Side-chain replacements in a minibinder against a DUF3037 protein

Target, a DUF3037 domain-containing protein from Bacteroidales: MHDRDLYEYAVIRYVPDIEREEFVNVGLVMMCKRRRWMRVDIDVDCKRIGCISSIHSYDEIARQLSTFTSISAGEKHAGPIAVLPVEERFRWLTAVKSCCIQTSRPHPGFSDNLEHTFERLMNRLVR

Starting minibinder, 68 residues: MNLQELQDREVDIAEIFHDAGLDGEDFEEFMREARQYIRSNGGEISIKELEEALREFLKRAAERKAQQ

Predicted complex (target, then binder):
Amino acid sequence: MHDRDLYEYAVIRYVPDIEREEFVNVGLVMMCKRRRWMRVDIDVDCKRIGCISSIHSYDEIARQLSTFTSISAGEKHAGPIAVLPVEERFRWLTAVKSCCIQTSRPHPGFSDNLEHTFERLMNRLVR
Amino acid sequence: MNLQELQDREVDIAEIFHDAGLDGEDFEEFMREARQYIRSNGGEISIKELEEALREFLKRAAERKAQQ
């Protein structure tokens, strides 16, 4: 019955100015509710970021991206969101925000190997 | 509903297929057919049409799987 896992993913994006509708993909977050599984990976290409804006320092971008990794891992020090179940953390991470780090909408899929699927998506969409 | 509104429901539809015991191939086939219908039909599908199509697709897919 359950040979395949239903997962959701979202692409993490640097968005210097929402009105310009320009962004660079900088990471991936993926979640499987049934397995209580979540993974984030970040890959920031400074040249690509520099092509669309110099408004934010790399340190500011990295600080905001660290929130994704800390909440995804469930680190208690990341605050009250980090102690929630994986689906609630994923919904918070993918909600519309008023900062320069945002995500795509969630995309569902089916996988028989979540780790392999994550690497394939990371390579195709981010790297 | 238009293509954007269908995309907004994509996760909910995938859960319906998963709960029905169907796999990703069936889900992707349904979504492909729904998008094609919308493109061929003036950019929209009614909620009633989508629900009927979903129900019929799930029934046929379950019958095929049970017979294999």

The site on the target combines strand residues D5, L6, E8, P108, G109 and F110, loop residues M1, H2, R4, R105 and P106, and helical residues R34 and R91. The starting binder meets it mainly through helix 1, with F27 contributing from helix 2. All structures here are computer models, and the effects on binding are predicted from them, not measured. Each mutant carries its replacements on the working design, the best binder so far.

The first mutant, D23F, leaves predicted affinity about the same. In a binder loop, D23 only grazes target F110, whereas phenylalanine rests against target D3, R4 and F110 and hydrogen-bonds to R4 through its backbone. Binder A14 loses touch with target F110. The added contacts bring no clear gain, so D23 stays.

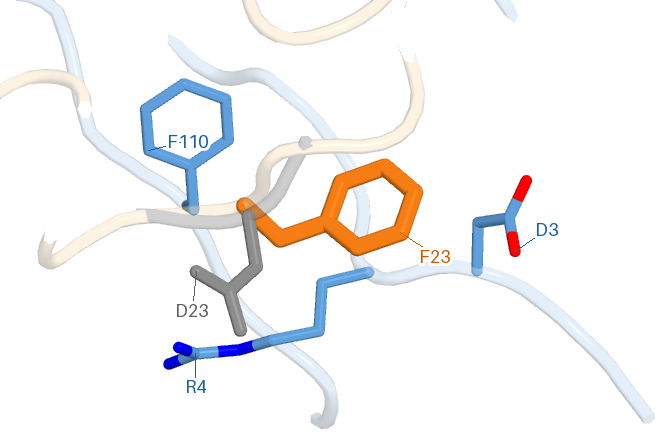
D23F beside target D3, R4 and F110, with the old side chain gray, the new one orange and target residues blue. Each close-up shows one of several predicted models, with close polar atoms joined by dashes; a bond that most other predictions lack is treated as absent in the text.

G24E is predicted to bind much more tightly. Glycine in helix 2 hardly reaches target F110, while glutamate lies against target G109 and F110 and hydrogen-bonds to the F110 backbone. Filling this space appears to outweigh the contacts that binder A14 and F27 lose with that ring. This mutant becomes the working design.

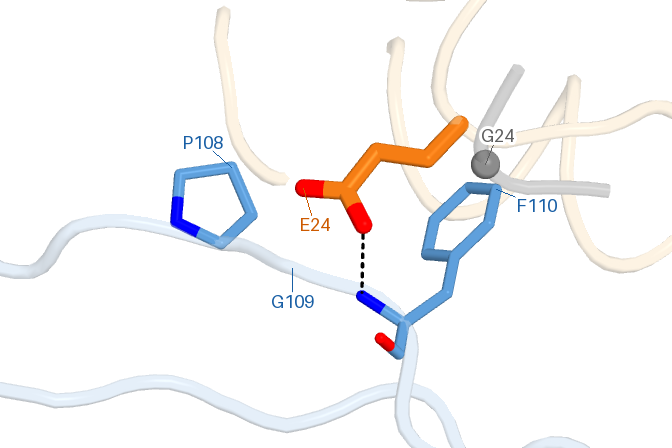
G24E with target P108, G109 and F110.

E10F+E24W is a far poorer predicted binder and is set aside. The model cannot place it reliably, so its contacts are unknown. The replacements remove the salt bridge from E10, in binder helix 1, to target R105, along with the glutamate that bonds to the target F110 backbone. Lost polar pairing or added bulk at either position could be responsible.

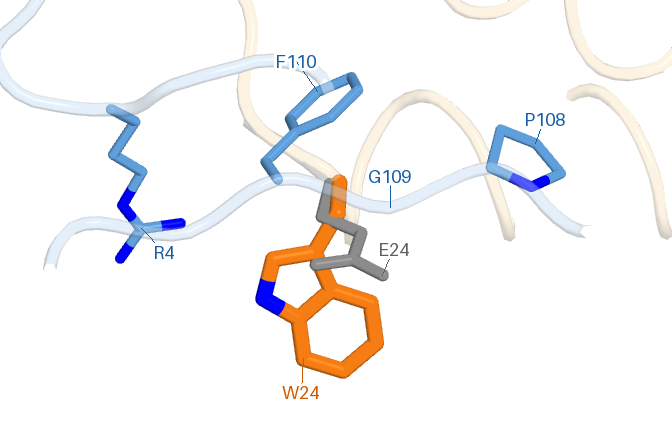
E24W laid onto the earlier design's pose, near target R4, P108, G109 and F110.

With E10D, predicted affinity decreases sharply. Aspartate keeps both the salt bridge to target R105 and the contact with target P108, so the contacts alone do not explain the drop. A side chain shorter by one carbon may make them with poorer geometry. E10 is kept.

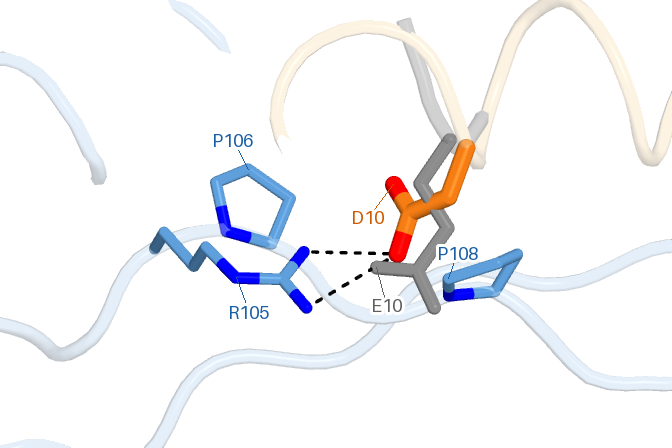
E10D beside target R105, P106 and P108.

Q7T makes little difference to predicted affinity. In helix 1, threonine still touches target R105 but lacks glutamine's hydrogen bond to it, and binder R35 now sits near that like charge. The hydrogen bond seems dispensable, though the working design keeps Q7.

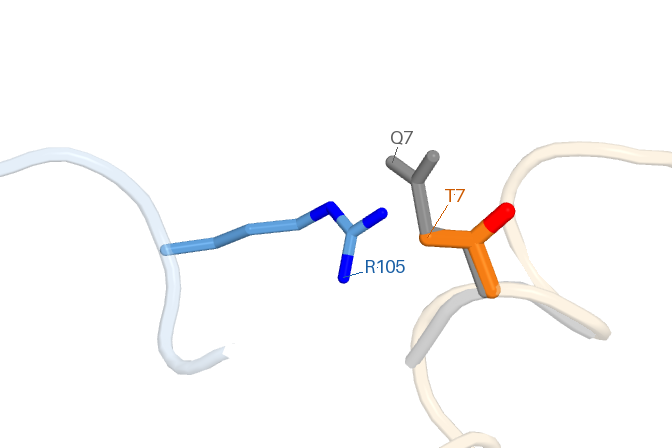
Q7T next to target R105.

Predicted affinity is much lower for D19W, which is discarded. D19, in binder helix 1, forms a salt bridge with target R34 that tryptophan cannot make. The mutant has no dependable bound arrangement, leaving it unclear whether the missing charge or the large ring matters more.

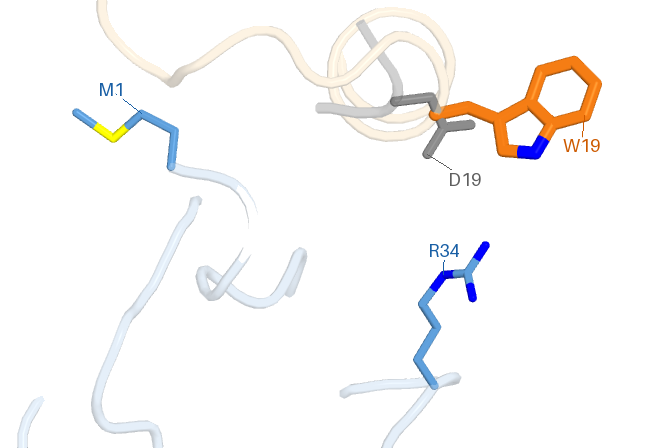
D19W with target M1 and R34.

H18Y is a better predicted binder. Histidine in helix 1 touches target L6 and F110 and hydrogen-bonds to the target R4 backbone. Tyrosine preserves all of this, also reaches target H2, D5 and R34, and bonds to H2 through its own backbone. Binder V11 gains contact with target P106. The larger ring probably fills this part of the site more fully, and Y18 joins the working design.

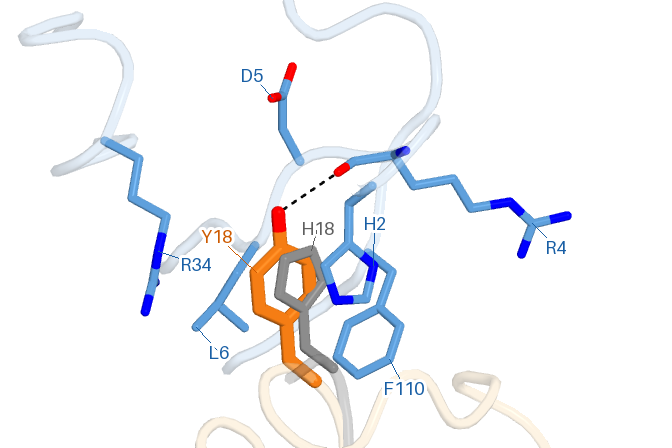
H18Y among target H2, R4, D5, L6, R34 and F110.

E10N+L22I is predicted to bind more weakly, and neither replacement is kept. Asparagine stays against target P108 but gives up the salt bridge to target R105, which now pairs with binder D8. Binder loop residue 22 only brushes target F110 as either leucine or isoleucine. Position 10 is the likelier cause, although the pair does not isolate it.

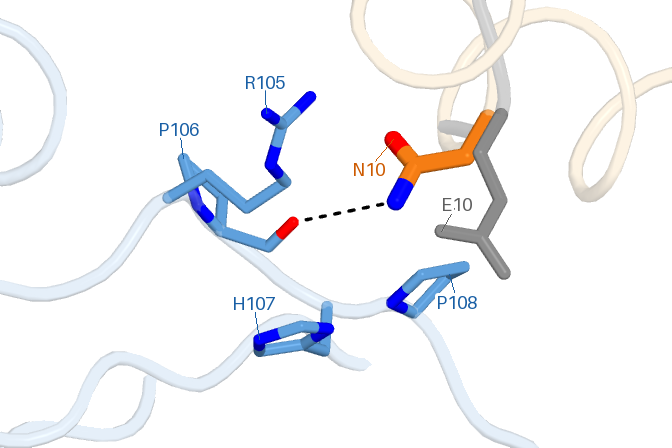
E10N near target R105, P106, H107 and P108.

Predicted affinity increases with G21H+E24F. In the binder loop, histidine settles against target H2, which glycine scarcely met. At position 24, phenylalanine forfeits the hydrogen bond but covers target P108 as well as G109 and F110, a largely nonpolar surface suited to an aromatic ring. Binder Y18 also gains packing with target R4, while binder V11 leaves target P106. Either replacement could supply the gain, and both are carried forward.

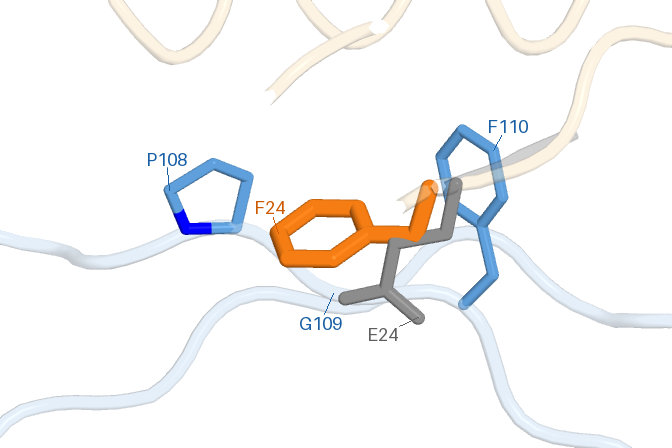
E24F against target P108, G109 and F110.

Y18H+L22Y is a poorer predicted binder and is dropped. Histidine retains target L6, F110 and the bond to the R4 backbone, but loses packing with target H2, R4, D5 and R34. Tyrosine at binder position 22 remains marginal to the interface. Undoing the earlier gain at position 18 plausibly accounts for the decline.

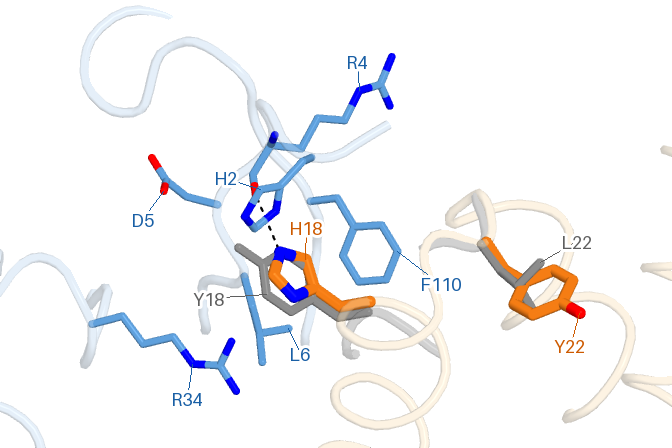
Y18H+L22Y with target H2, R4, D5, L6, R34 and F110.

For V11N+Y18K, predicted affinity is far lower, and the working design stands. In helix 1, the valine touching target E8 and P108 becomes polar, and the tyrosine gives way to a positive charge where target R4 and R34 lie nearby. Both could be unfavorable, but no trustworthy pose is available to check either idea.

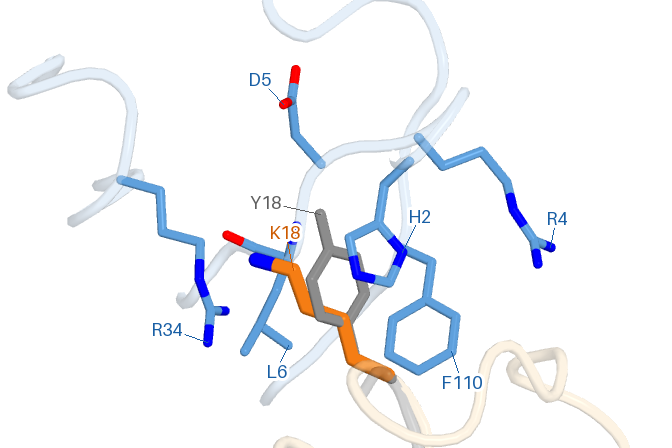
Y18K laid onto the earlier design's pose, among target H2, R4, D5, L6, R34 and F110.

F27V is predicted to bind about as tightly as the working design. The helix 2 ring leaves target P108, and valine only skims target F110. Binder V11 picks up target P106, while binder Q7 loses its hydrogen bond to target R105. F27 stays, but seems to add little, perhaps because binder F24 also covers that proline.

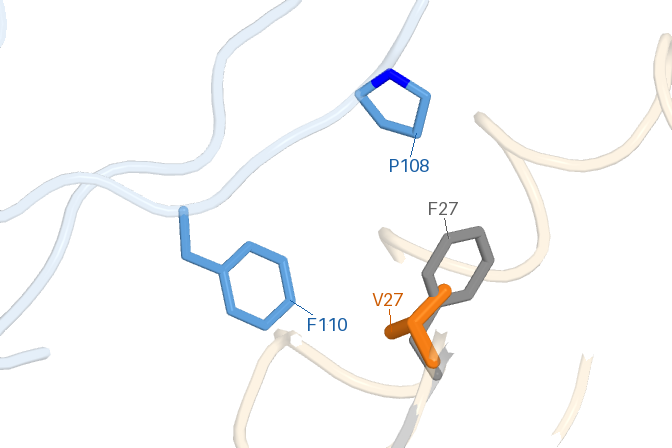
F27V beside target P108 and F110.

E10L+Y18H brings a large decrease in predicted affinity and is not adopted. Leucine touches target P108 but cannot pair with target R105. Histidine covers less of the site than tyrosine, despite an added hydrogen bond to the target L6 backbone. Binder Q7 also loses its hydrogen bond, and binder H21 parts from target H2. Losses at both positions may add up.

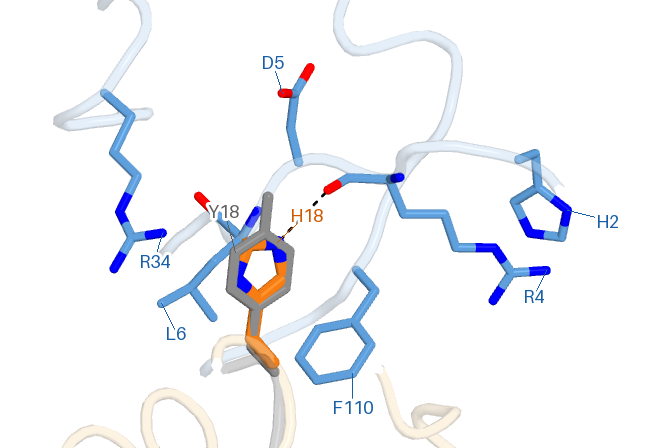
Y18H with target H2, R4, D5, L6, R34 and F110.

F24G is predicted to bind much more weakly, so F24 remains. Glycine abandons target P108 and G109 and has only faint contact with F110, while binder Y18 loses its hydrogen bond and packing with target R4. Binder A14 and F27 now touch target F110, and binder E15 pairs with target K33, but these apparently cannot substitute for the ring.

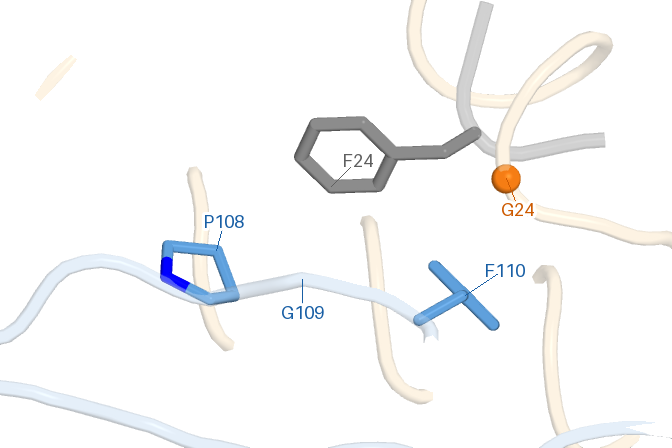
F24G near target P108, G109 and F110.

Predicted affinity is essentially unchanged by Q7E, and Q7 is retained. Glutamate turns the hydrogen bond with target R105 into a salt bridge, but binder R35 also comes close to that arginine, possibly offsetting the attraction. With glutamine, threonine and glutamate faring alike, position 7 looks tolerant.

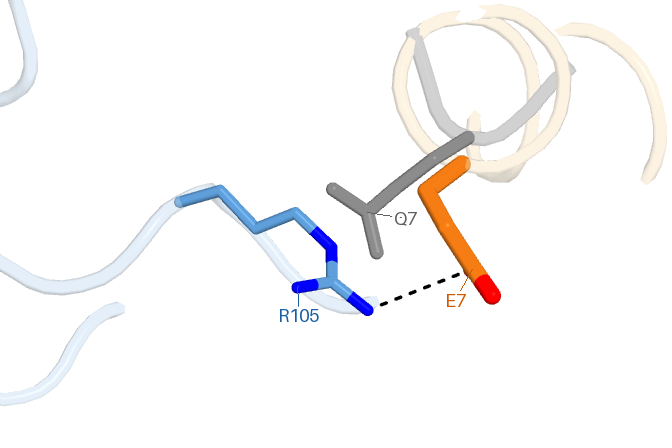
Q7E next to target R105.

E10Q is a comparable predicted binder and does not displace the working design. Glutamine loses the salt bridge but keeps contact with target P108 and hydrogen-bonds to target H107 and the P106 backbone. Binder D8 takes over the pairing with target R105. Set beside E10D, this suggests that reach and polar bonding matter more here than charge.

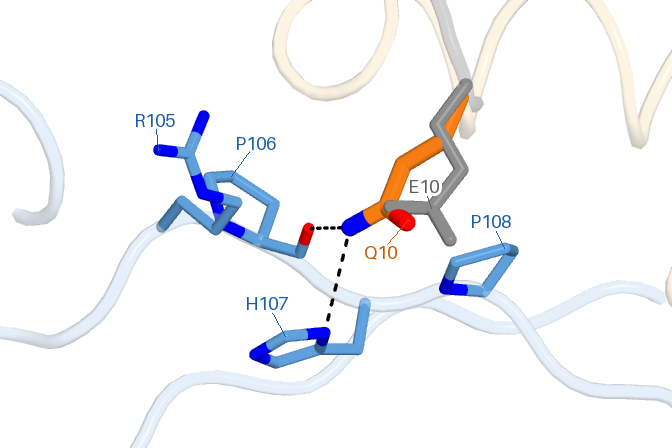
E10Q among target R105, P106, H107 and P108.

E10W+Y18H has much lower predicted affinity and is rejected. Its placement on the target is too uncertain to read contacts from. It removes the glutamate that pairs with target R105 and shrinks the ring at binder position 18, and the share due to each is unknown.

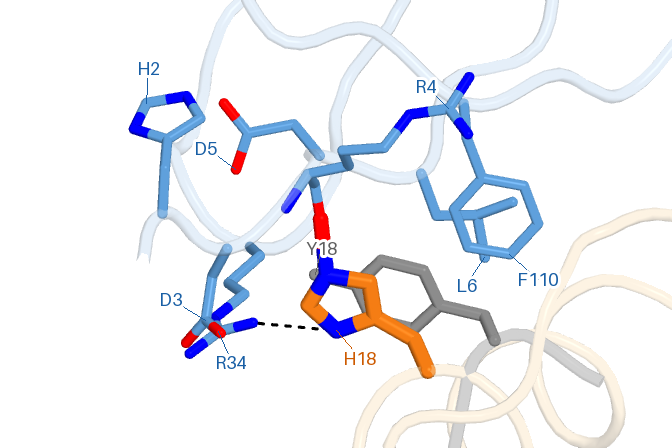
Y18H near target H2, D3, R4, D5, L6, R34 and F110.

With E10Y, predicted affinity decreases, so E10 stays. Tyrosine loses the salt bridge to target R105 and makes only glancing contact with target P108, while binder Q7 loses its bond to the arginine. The ring apparently offers little packing in exchange for the polar interactions.

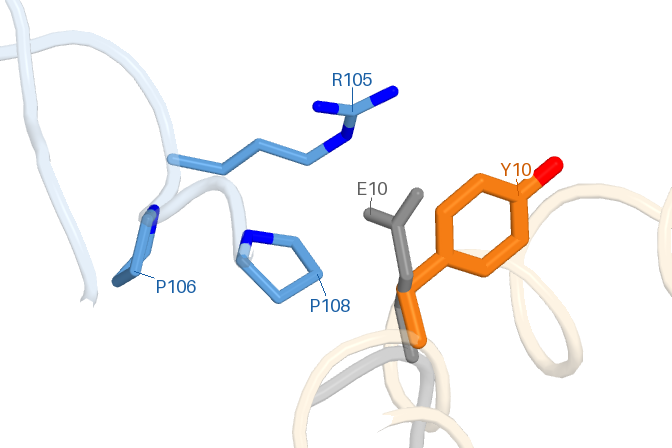
E10Y beside target R105, P106 and P108.

F24A is a much poorer predicted binder and is not kept. Alanine still touches target F110 but misses P108 and G109. As with glycine, binder Y18 loses its hold on target R4, and new contacts from binder E15 and F27 fail to compensate. A methyl group seems too small to cover this surface.

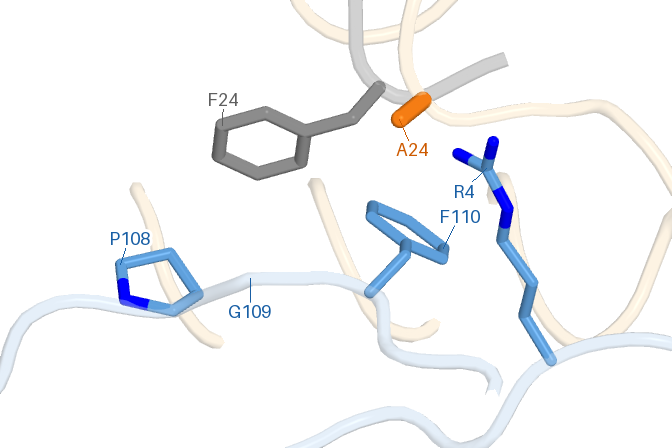
F24A with target R4, P108, G109 and F110.

The best design overall is H18Y+G21H+G24F relative to the start. It is predicted to bind much more tightly than the starting binder, and its interface is modelled with confidence.

Final sequence: MNLQELQDREVDIAEIFYDAHLDFEDFEEFMREARQYIRSNGGEISIKELEEALREFLKRAAERKAQQ

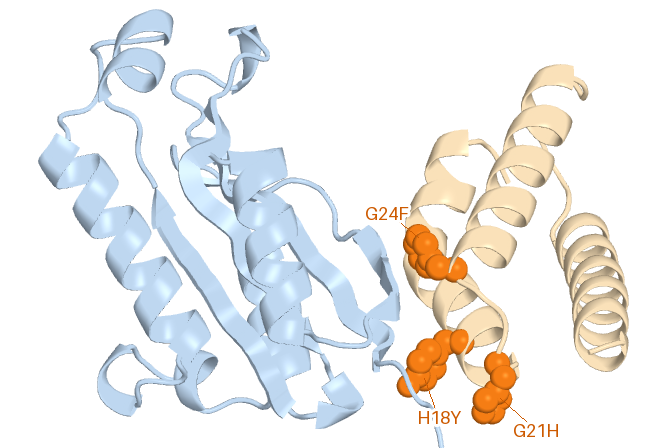
The final complex, with the target pale blue, the binder pale orange and the side chains that differ from the start as orange spheres.

The predictions favor a binder with two aromatic side chains meeting target F110. Tyrosine at position 18 spans target H2, R4, D5, L6 and R34, and phenylalanine at 24 covers target P108 and G109. Glutamate at 24 also does far better than glycine, and phenylalanine surpasses it only in a mutant that also adds H21, whose own contribution is untested. Position 10 favors a polar side chain with enough reach, glutamate or glutamine, facing target R105 to P108. Binder D19, paired with target R34, and binder V11, against target E8 and P108, are reasonable to keep, though the evidence for each is thinner. Positions 7, 23 and 27 tolerate the replacements tried.

The predictions disfavor glycine or alanine at 24, aspartate or tyrosine at 10, and tryptophan at 19. Every mutant that gives up Y18, or puts asparagine or a hydrophobic side chain at 10, also fares worse, although most carry a second replacement. Added bulk appears useful where it covers target surface, and costly where it displaces a salt bridge to target R34 or R105.